# Editing a nanobody against the antitoxin RelB

Target, addiction module antitoxin RelB from Geomonas: MGLLDQLRETARSQHDAVGLPAWLVEDILALCAAPSLTEGRTELLGLLLRQVEEFDSYAGAGCFGDSVSAATIEGTLNRLRGH

Starting nanobody, numbered sequentially along the chain: QVQLQESGGGLVQAGGSLRLSCAASGSLFGVLSMGWYRQAPGKQRELVAAIFSDDYLLYANSVKGRFTISRDNAANTVYLQMNSLKPEDTAVYYCNVLQLLPSNTIRRYWGQGTQVTVSS

Predicted starting complex, target first:
């Protein structure tokens, strides 16, 4: 299963399981539908996938381990979309 | 270009129902999703529901189980059935389309909005 397919599946699963915000899921799914925008960006896509896998709706300063905030994921998306 | 026309808003008592419609026209190639956002006074516009071209349905957690999105592909129309309405659902509801252009650019389109008011 390729990175974009994994990202799509994981975003959907995390929305249902841990409340990954719907607006963020929409943006991720749109990115997955435009694979040429992410061509050559395998490392950044891998980071995004890990961040989505580690999303925690209670993430904040002082949490260690695997928690990731919506703001962190949005930042990685913006880097993939052109910055 | 995509043009969007919403209808079906209005005033309703808490616990009531409304059905919103949004007709899309124009250059409808590459539509990735159709859906609804809402904006209450003093708040940011937020996603309510979306239906993707592969029939995946996406809902904000606050409306799951109460709202149902559907579409009529022949009419290029998306619907939002809103049941068990609460005063917190009061907002302007905007139809929204995501389109993948041939240039691999994703473009977002908005309707003019329709007011939904839920009184207690």
């Amino acid at each position: 299963m390729g990175l974009l397919d994994q990202l799509r599946e994981t975003a959907r699963s995390q929305h249902d399981a841990v409340g990954l915000p719907a607006w963020l899921v929409e943006d991720i799914l749109a990115l997955c539908a435009a694979p040429s925008l992410t061509e050559g960006r395998t490392e950044l896509l891998g980071l995004l996938l890990r961040q989505v896998e580690e999303f925690d709706s209670y993430a904040g300063a002082g949490c260690f381990g695997d928690s990731v905030s919506a703001a962190t994921i949005e930042g990685t998306l913006n880097r993939l979309r052109g910055h | 270009q995509v043009q969007l026309q919403e209808s079906g808003g209005g005033l309703v008592q808490a616990g009531g129902s409304l059905r919103l419609s949004c007709a899309a026209s124009g250059s409808l190639f590459g539509v990735l999703s159709m859906g609804w956002y809402r904006q209450a006074p003093g708040k940011q516009r937020e996603l309510v529901a979306a239906i993707f071209s592969d029939d995946y349905l996406l809902y904000a957690n606050s409306v799951k189980g109460r709202f149902t999105i559907s579409r009529d592909n022949a009419a290029n129309t998306v619907y939002l059935q809103m049941n068990s309405l609460k005063p917190e659902d009061t907002a302007v509801y905007y139809c929204n389309v995501l389109q993948l252009l041939p240039s691999n650019t994703i473009r977002r389109y908005w309707g003019q909005g329709t007011q939904v008011t839920v009184s207690s």

All structures and binding effects described here were computed; none was measured.

Round 1. The predicted effect of p.Ala50Asn with p.Tyr56Phe on affinity was detrimental, so the starting design remained the baseline. In the binder's CDR2, Ala50 had only grazed target Glu26, whereas Asn50 hydrogen-bonded to it. Phe56 lay against target Arg12 and Leu29, as the tyrosine had. However, binder Leu32 lost target Ala30, and binder Lys64 lost its salt bridge to target Asp16. These losses may have outweighed the new bond, though neither edit could be blamed alone.

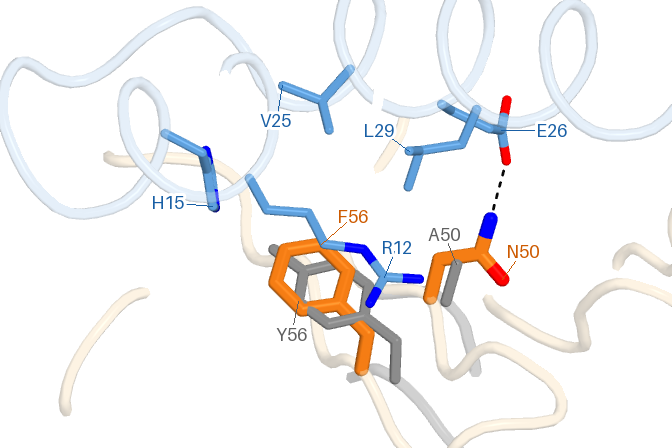
Binder edits p.Ala50Asn and p.Tyr56Phe, with old side chains in gray and new ones in orange, near target Arg12, Glu26 and Leu29 in blue. Each close-up shows one of several predicted models, with close polar atoms joined by dashes; some don't hold up in repeat predictions, and the text doesn't count them.

Round 2. The edit p.Leu98Ser was likely, relative to the baseline, to be detrimental to binding. Leu98 in CDR3 had rested against target Glu26, while serine made no lasting contact. A glutamate has a nonpolar stem beneath its charge, and serine was probably too short and polar to cover it.

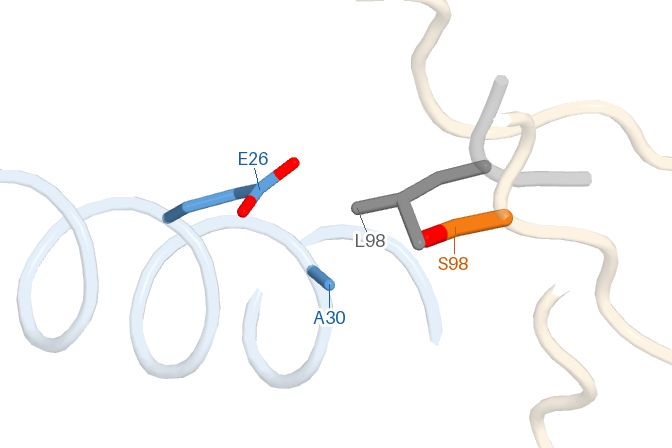
Binder edit p.Leu98Ser beside target Glu26 and Ala30.

Round 3. Within the binder, p.Arg107Glu did not appreciably alter predicted affinity, and it was not kept. Neither side chain at this CDR3 position steadily engaged the target, which presumably explained why even a charge reversal was tolerated.

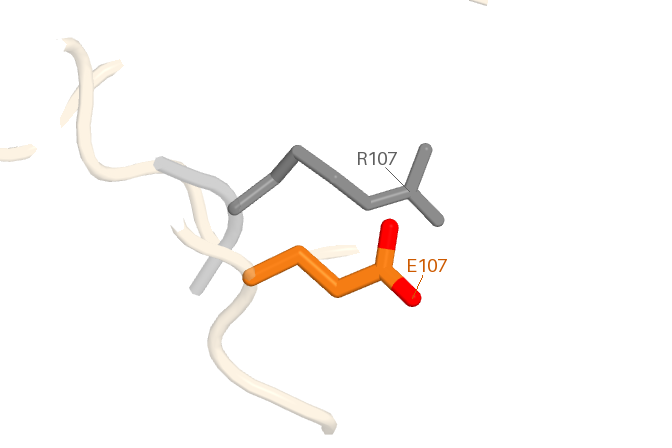
Binder edit p.Arg107Glu, with no target residue close enough to draw.

Round 4. With p.Ala50Asn and p.Asp54Leu, modelled binding weakened sharply. Binder Asn50 again hydrogen-bonded to target Glu26, but binder Leu47 and Leu98 lost their packing on that residue. Binder Asp54 had formed a salt bridge with target Arg12, and the uncharged leucine found no partner. New packing elsewhere in CDR2 did not compensate. The missing salt bridge was a plausible cause, although its loss was not tested alone.

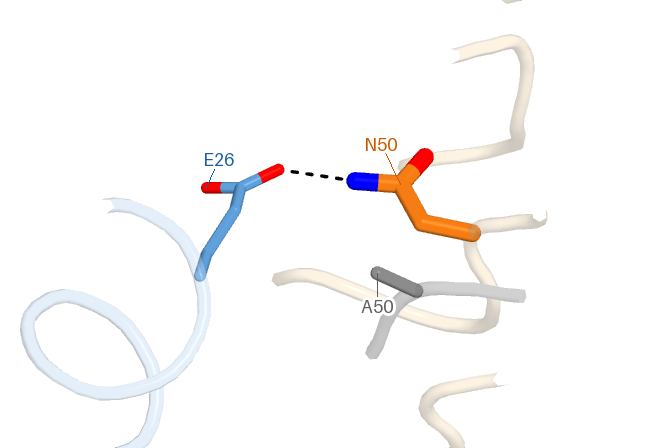
Binder edit p.Ala50Asn beside target Glu26.

Round 5. With p.Tyr56Trp and p.Leu100Met introduced, computed affinity fell. Both binder positions kept their partners and reached further, Trp56 to target Arg8 and Met100 to target Leu37. Other contacts appeared too, but the hydrogen bonds from binder Tyr59 to target His15 and from binder Asn104 to target Ser36 disappeared. The new side chains may have shifted the binder at the expense of both ends of the site.

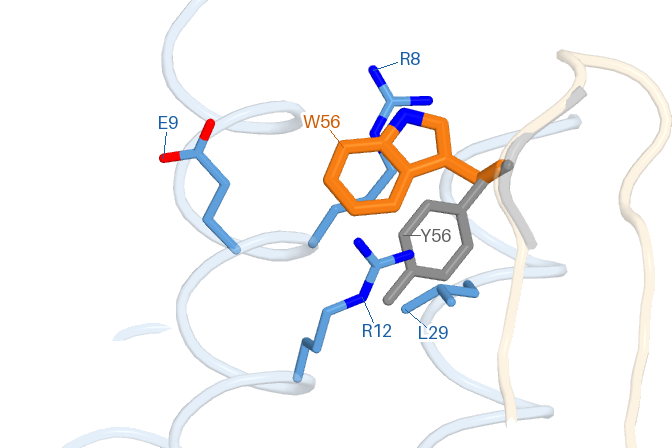
Binder edit p.Tyr56Trp near target Arg8, Arg12 and Leu29, with the old binder laid onto the new pose.

Round 6. Compared with the baseline, p.Ile106Leu was predicted to roughly preserve affinity, and it was not adopted. This CDR3 side chain traded target Ala30 for target Leu37. Exchanging one hydrophobic contact for another seemed to be about an even bargain, despite some rearrangement elsewhere.

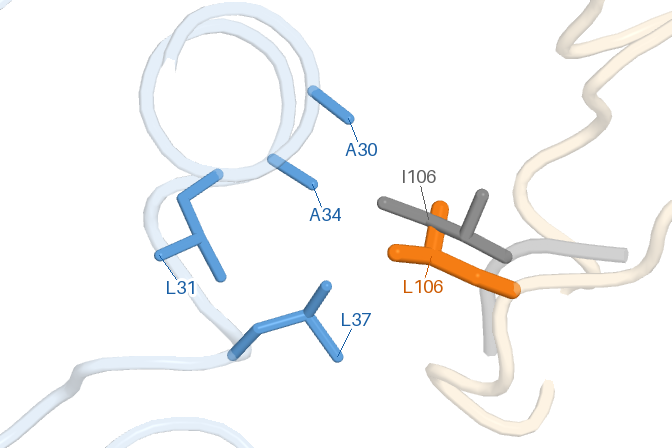
Binder edit p.Ile106Leu among target Ala30, Leu31, Ala34 and Leu37.

Round 7. The expected effect of p.Leu32Arg on affinity was severely detrimental. Leu32 in CDR1 had covered target Ala30 and Ala33, about one helical turn apart. With arginine, the binder could not be placed reliably, so there were no new contacts to read. The likely difficulty was that two alanine methyl groups offer nothing to offset a buried charge.

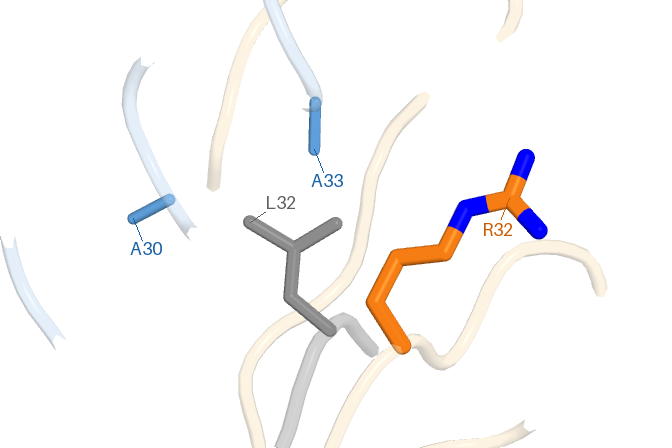
Binder edit p.Leu32Arg beside target Ala30 and Ala33.

Round 8. Relative to the baseline, p.Ser33Phe was likely to harm binding. Binder Ser33 had just brushed target Glu26, and the ring packed against it. Meanwhile, binder Leu98 lost target Glu26, binder Leu47 lost target Trp23, and binder Arg108 lost its salt bridge to target Asp27. The ring appeared to gain its contact by crowding out others.

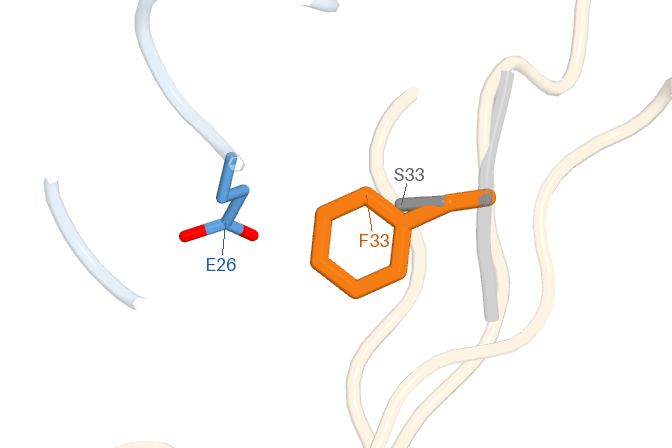
Binder edit p.Ser33Phe beside target Glu26.

Round 9. Within the binder, p.Phe52Met increased predicted affinity, and this design became the baseline. Met52 in CDR2 retained the phenylalanine's contacts with target Glu26 and Leu29 and added target Ala30. Binder Ser33 also gained a hydrogen bond to target Glu26. Methionine is hydrophobic but slimmer and more flexible than a ring, so it may have followed the helix surface better and let the serine approach.

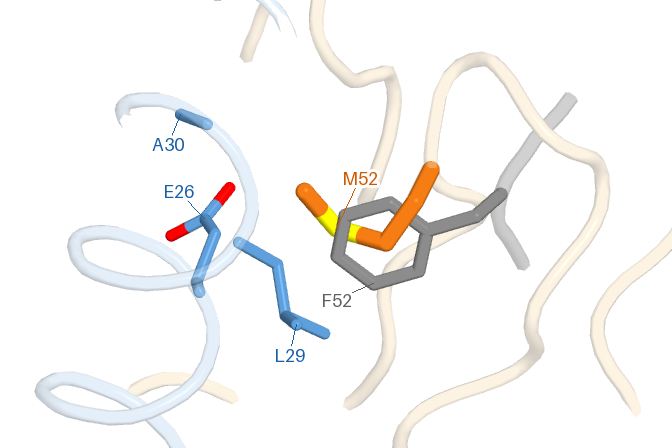
Binder edit p.Phe52Met against target Glu26, Leu29 and Ala30.

Round 10. With p.Phe29Asp and p.Asp55Gly, predicted binding improved, and both joined Met52 in the baseline. Neither binder position made a steady target contact before or after, and binder Asn104 actually lost its packing on target Leu37. The contacts therefore did not explain the gain. An effect on the shape of CDR1 or CDR2 was possible, but the two edits were not separated.

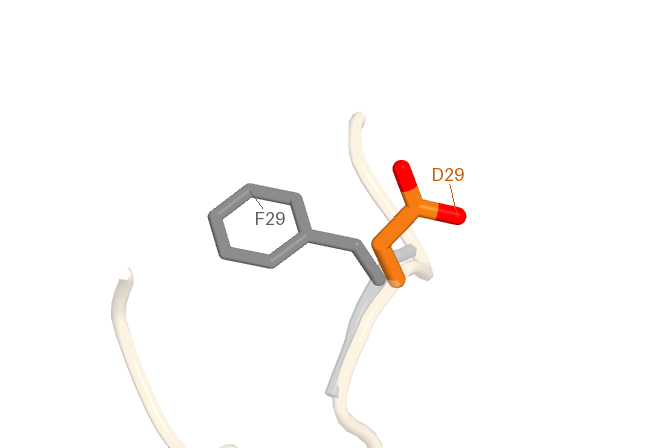
Binder edit p.Phe29Asp, with no target residue near enough to show.

Round 11. With p.Arg107Glu introduced into the new baseline, computed affinity held about steady. As in round 3, neither arginine nor glutamate had a stable partner on the target, and the binder kept Arg107.

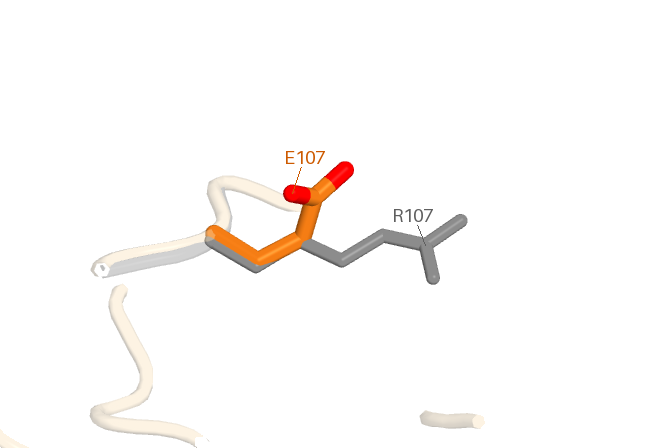
Binder edit p.Arg107Glu, with no target residue within drawing distance.

Round 12. The pair p.Asp54Glu and p.Leu100Thr was predicted to reduce affinity compared with the baseline. Binder Glu54 preserved the salt bridge to target Arg12. Binder Leu100 had lain against target Ala34 and Leu37, whereas threonine scarcely reached the latter, and binder Leu98 also came away from target Glu26. Lost hydrophobic cover was a reasonable explanation, though the longer acid could have contributed.

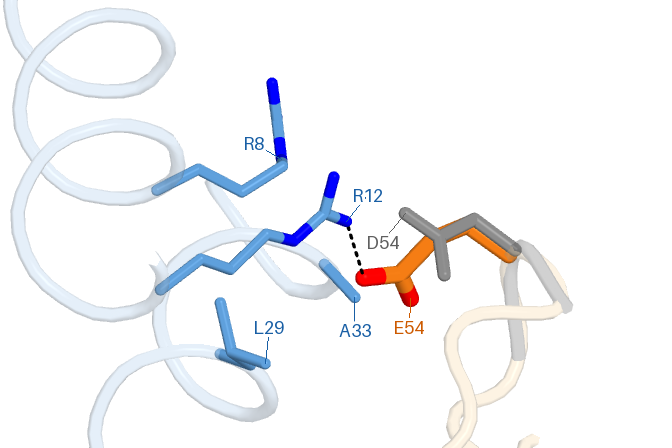
Binder edit p.Asp54Glu near target Arg8, Arg12, Leu29 and Ala33.

Round 13. The modelled effect of p.Leu32Phe on affinity was detrimental. The ring kept target Ala30 and Ala33 and added target Leu29, while binder Tyr56 and Asn61 gained hydrogen bonds. Yet binder Met52 lost target Glu26 and Ala30, and binder Leu58 lost target Ala22. The phenylalanine seemed to compete with the methionine for the same stretch of helix.

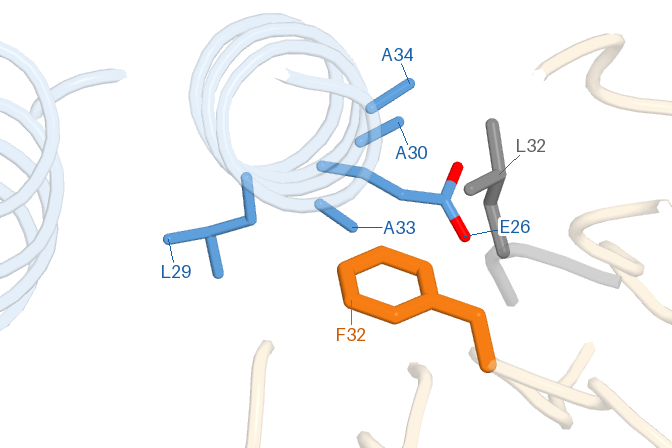
Binder edit p.Leu32Phe beside target Leu29, Ala30 and Ala33.

Round 14. Together, p.Tyr56Thr and p.Arg108Asn were likely to be highly detrimental to binding relative to the baseline. Binder Tyr56 had lain across target Arg12 and Leu29, and binder Arg108 had formed salt bridges with target Glu26 and Asp27. No trustworthy pose emerged for the variant. Threonine lacks the broad ring and asparagine lacks the charge and reach, so either or both could have been responsible.

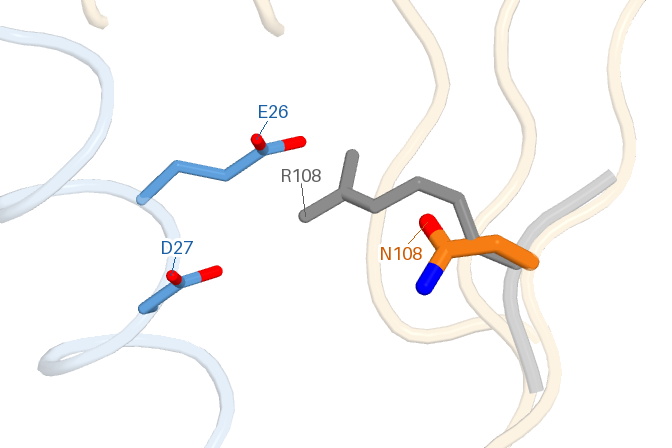
Binder edit p.Arg108Asn near target Glu26 and Asp27, with the variant laid onto the earlier design's pose.

Round 15. Within the binder, p.Ser33His with p.Asn96Leu greatly decreased expected affinity. His33 kept the hydrogen bond to target Glu26 and added packing, while Leu96, like the asparagine, only skimmed that residue. Binder Leu32 and Met52 both lost target Ala30, and Met52 also lost target Glu26. Bulk at binder position 33 may again have disturbed its neighbors, although removing a polar group near the target's carboxylate could also have mattered.

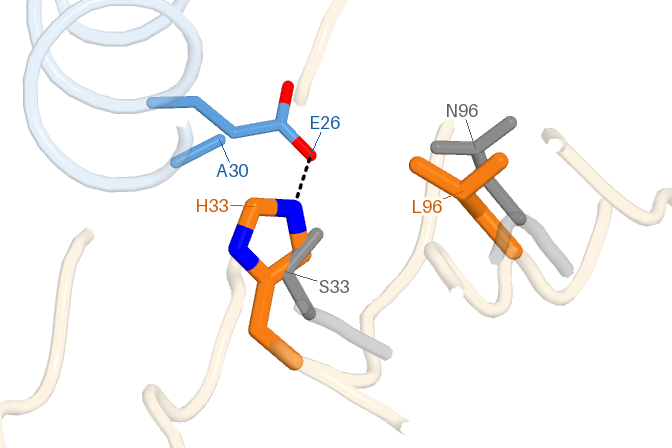
Binder edits p.Ser33His and p.Asn96Leu near target Glu26 and Ala30.

Round 16. With p.Leu32Phe and p.Leu98Phe, predicted binding weakened. Both rings kept the leucines' contacts, with Phe32 adding target Leu29 and Phe98 adding target Ala30. Binder Met52 and Leu58 lost the same contacts as in round 13, suggesting that the second ring did not relieve the trouble caused by the first.

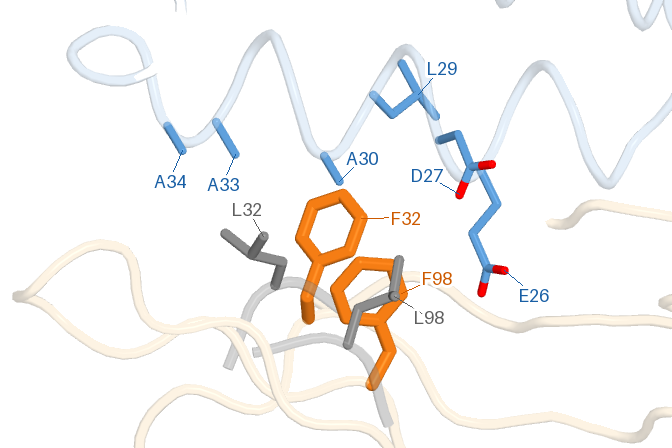
Binder edits p.Leu32Phe and p.Leu98Phe along target Glu26, Leu29, Ala30 and Ala33.

Round 17. With p.Tyr59Arg and p.Leu100Phe introduced, modelled affinity fell. Binder Tyr59 had made a backbone hydrogen bond to target His15, whereas Arg59 made only glancing contact with target His15 and Ala22. Phe100 reached the same target residues as the leucine, Ala34 and Leu37. Binder Tyr56 gained hydrogen bonds, but binder Leu32, Met52 and Leu58 each lost a target alanine, hinting at a shift that either edit could have caused.

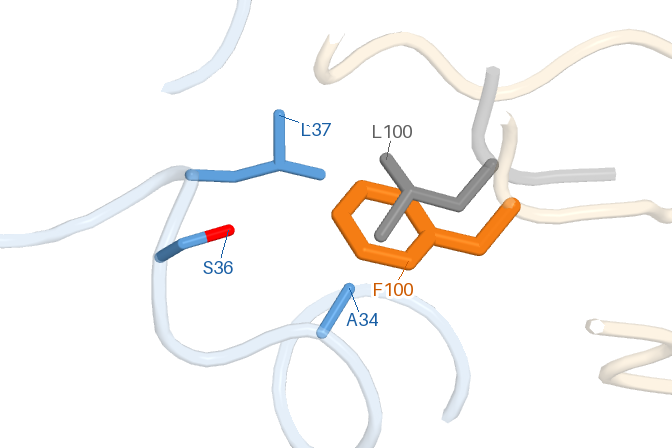
Binder edit p.Leu100Phe beside target Ala34, Ser36 and Leu37.

The best design was the baseline established in round 10, carrying p.Phe29Asp, p.Phe52Met and p.Asp55Gly. It was predicted to bind far better than the starting nanobody, and its interface was modelled with confidence.

Final sequence: QVQLQESGGGLVQAGGSLRLSCAASGSLDGVLSMGWYRQAPGKQRELVAAIMSDGYLLYANSVKGRFTISRDNAANTVYLQMNSLKPEDTAVYYCNVLQLLPSNTIRRYWGQGTQVTVSS

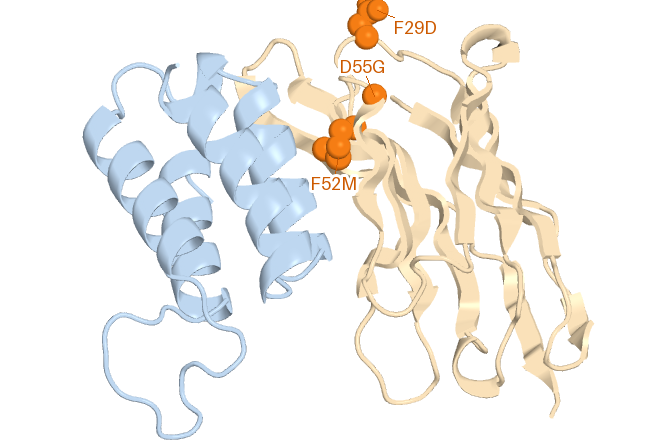
The whole final complex, with the target in pale blue, the binder in pale orange and the side chains that differ from the start as orange spheres.

The predictions favored a binder that met target Glu26 with polar partners and covered the surrounding helix with moderately sized hydrophobic side chains. Binder Ser33 and Tyr37 hydrogen-bonded to that glutamate, and binder Arg108 paired with both it and target Asp27. Binder Leu47, Leu58 and Leu98 packed around it. Binder Leu32 and the flexible Met52 covered the patch formed by target Leu29, Ala30 and Ala33, while binder Leu100 and Ile106 reached target Leu37.

At the edges, the favored design kept an acid at binder position 54 and a tyrosine at 56 against target Arg12. It also linked binder Tyr59, Lys64 and Asn104 to target His15, Asp16 and Ser36, respectively. Binder position 107 tolerated either charge, and 106 accepted leucine.

The predictions argued against arginine or phenylalanine at binder position 32, a bulky ring at 33 and a small polar residue at 98. Less directly, through paired edits, they argued against giving up the salt bridges at 54 and 108. Above all, they favored added contacts that left the neighboring packing intact.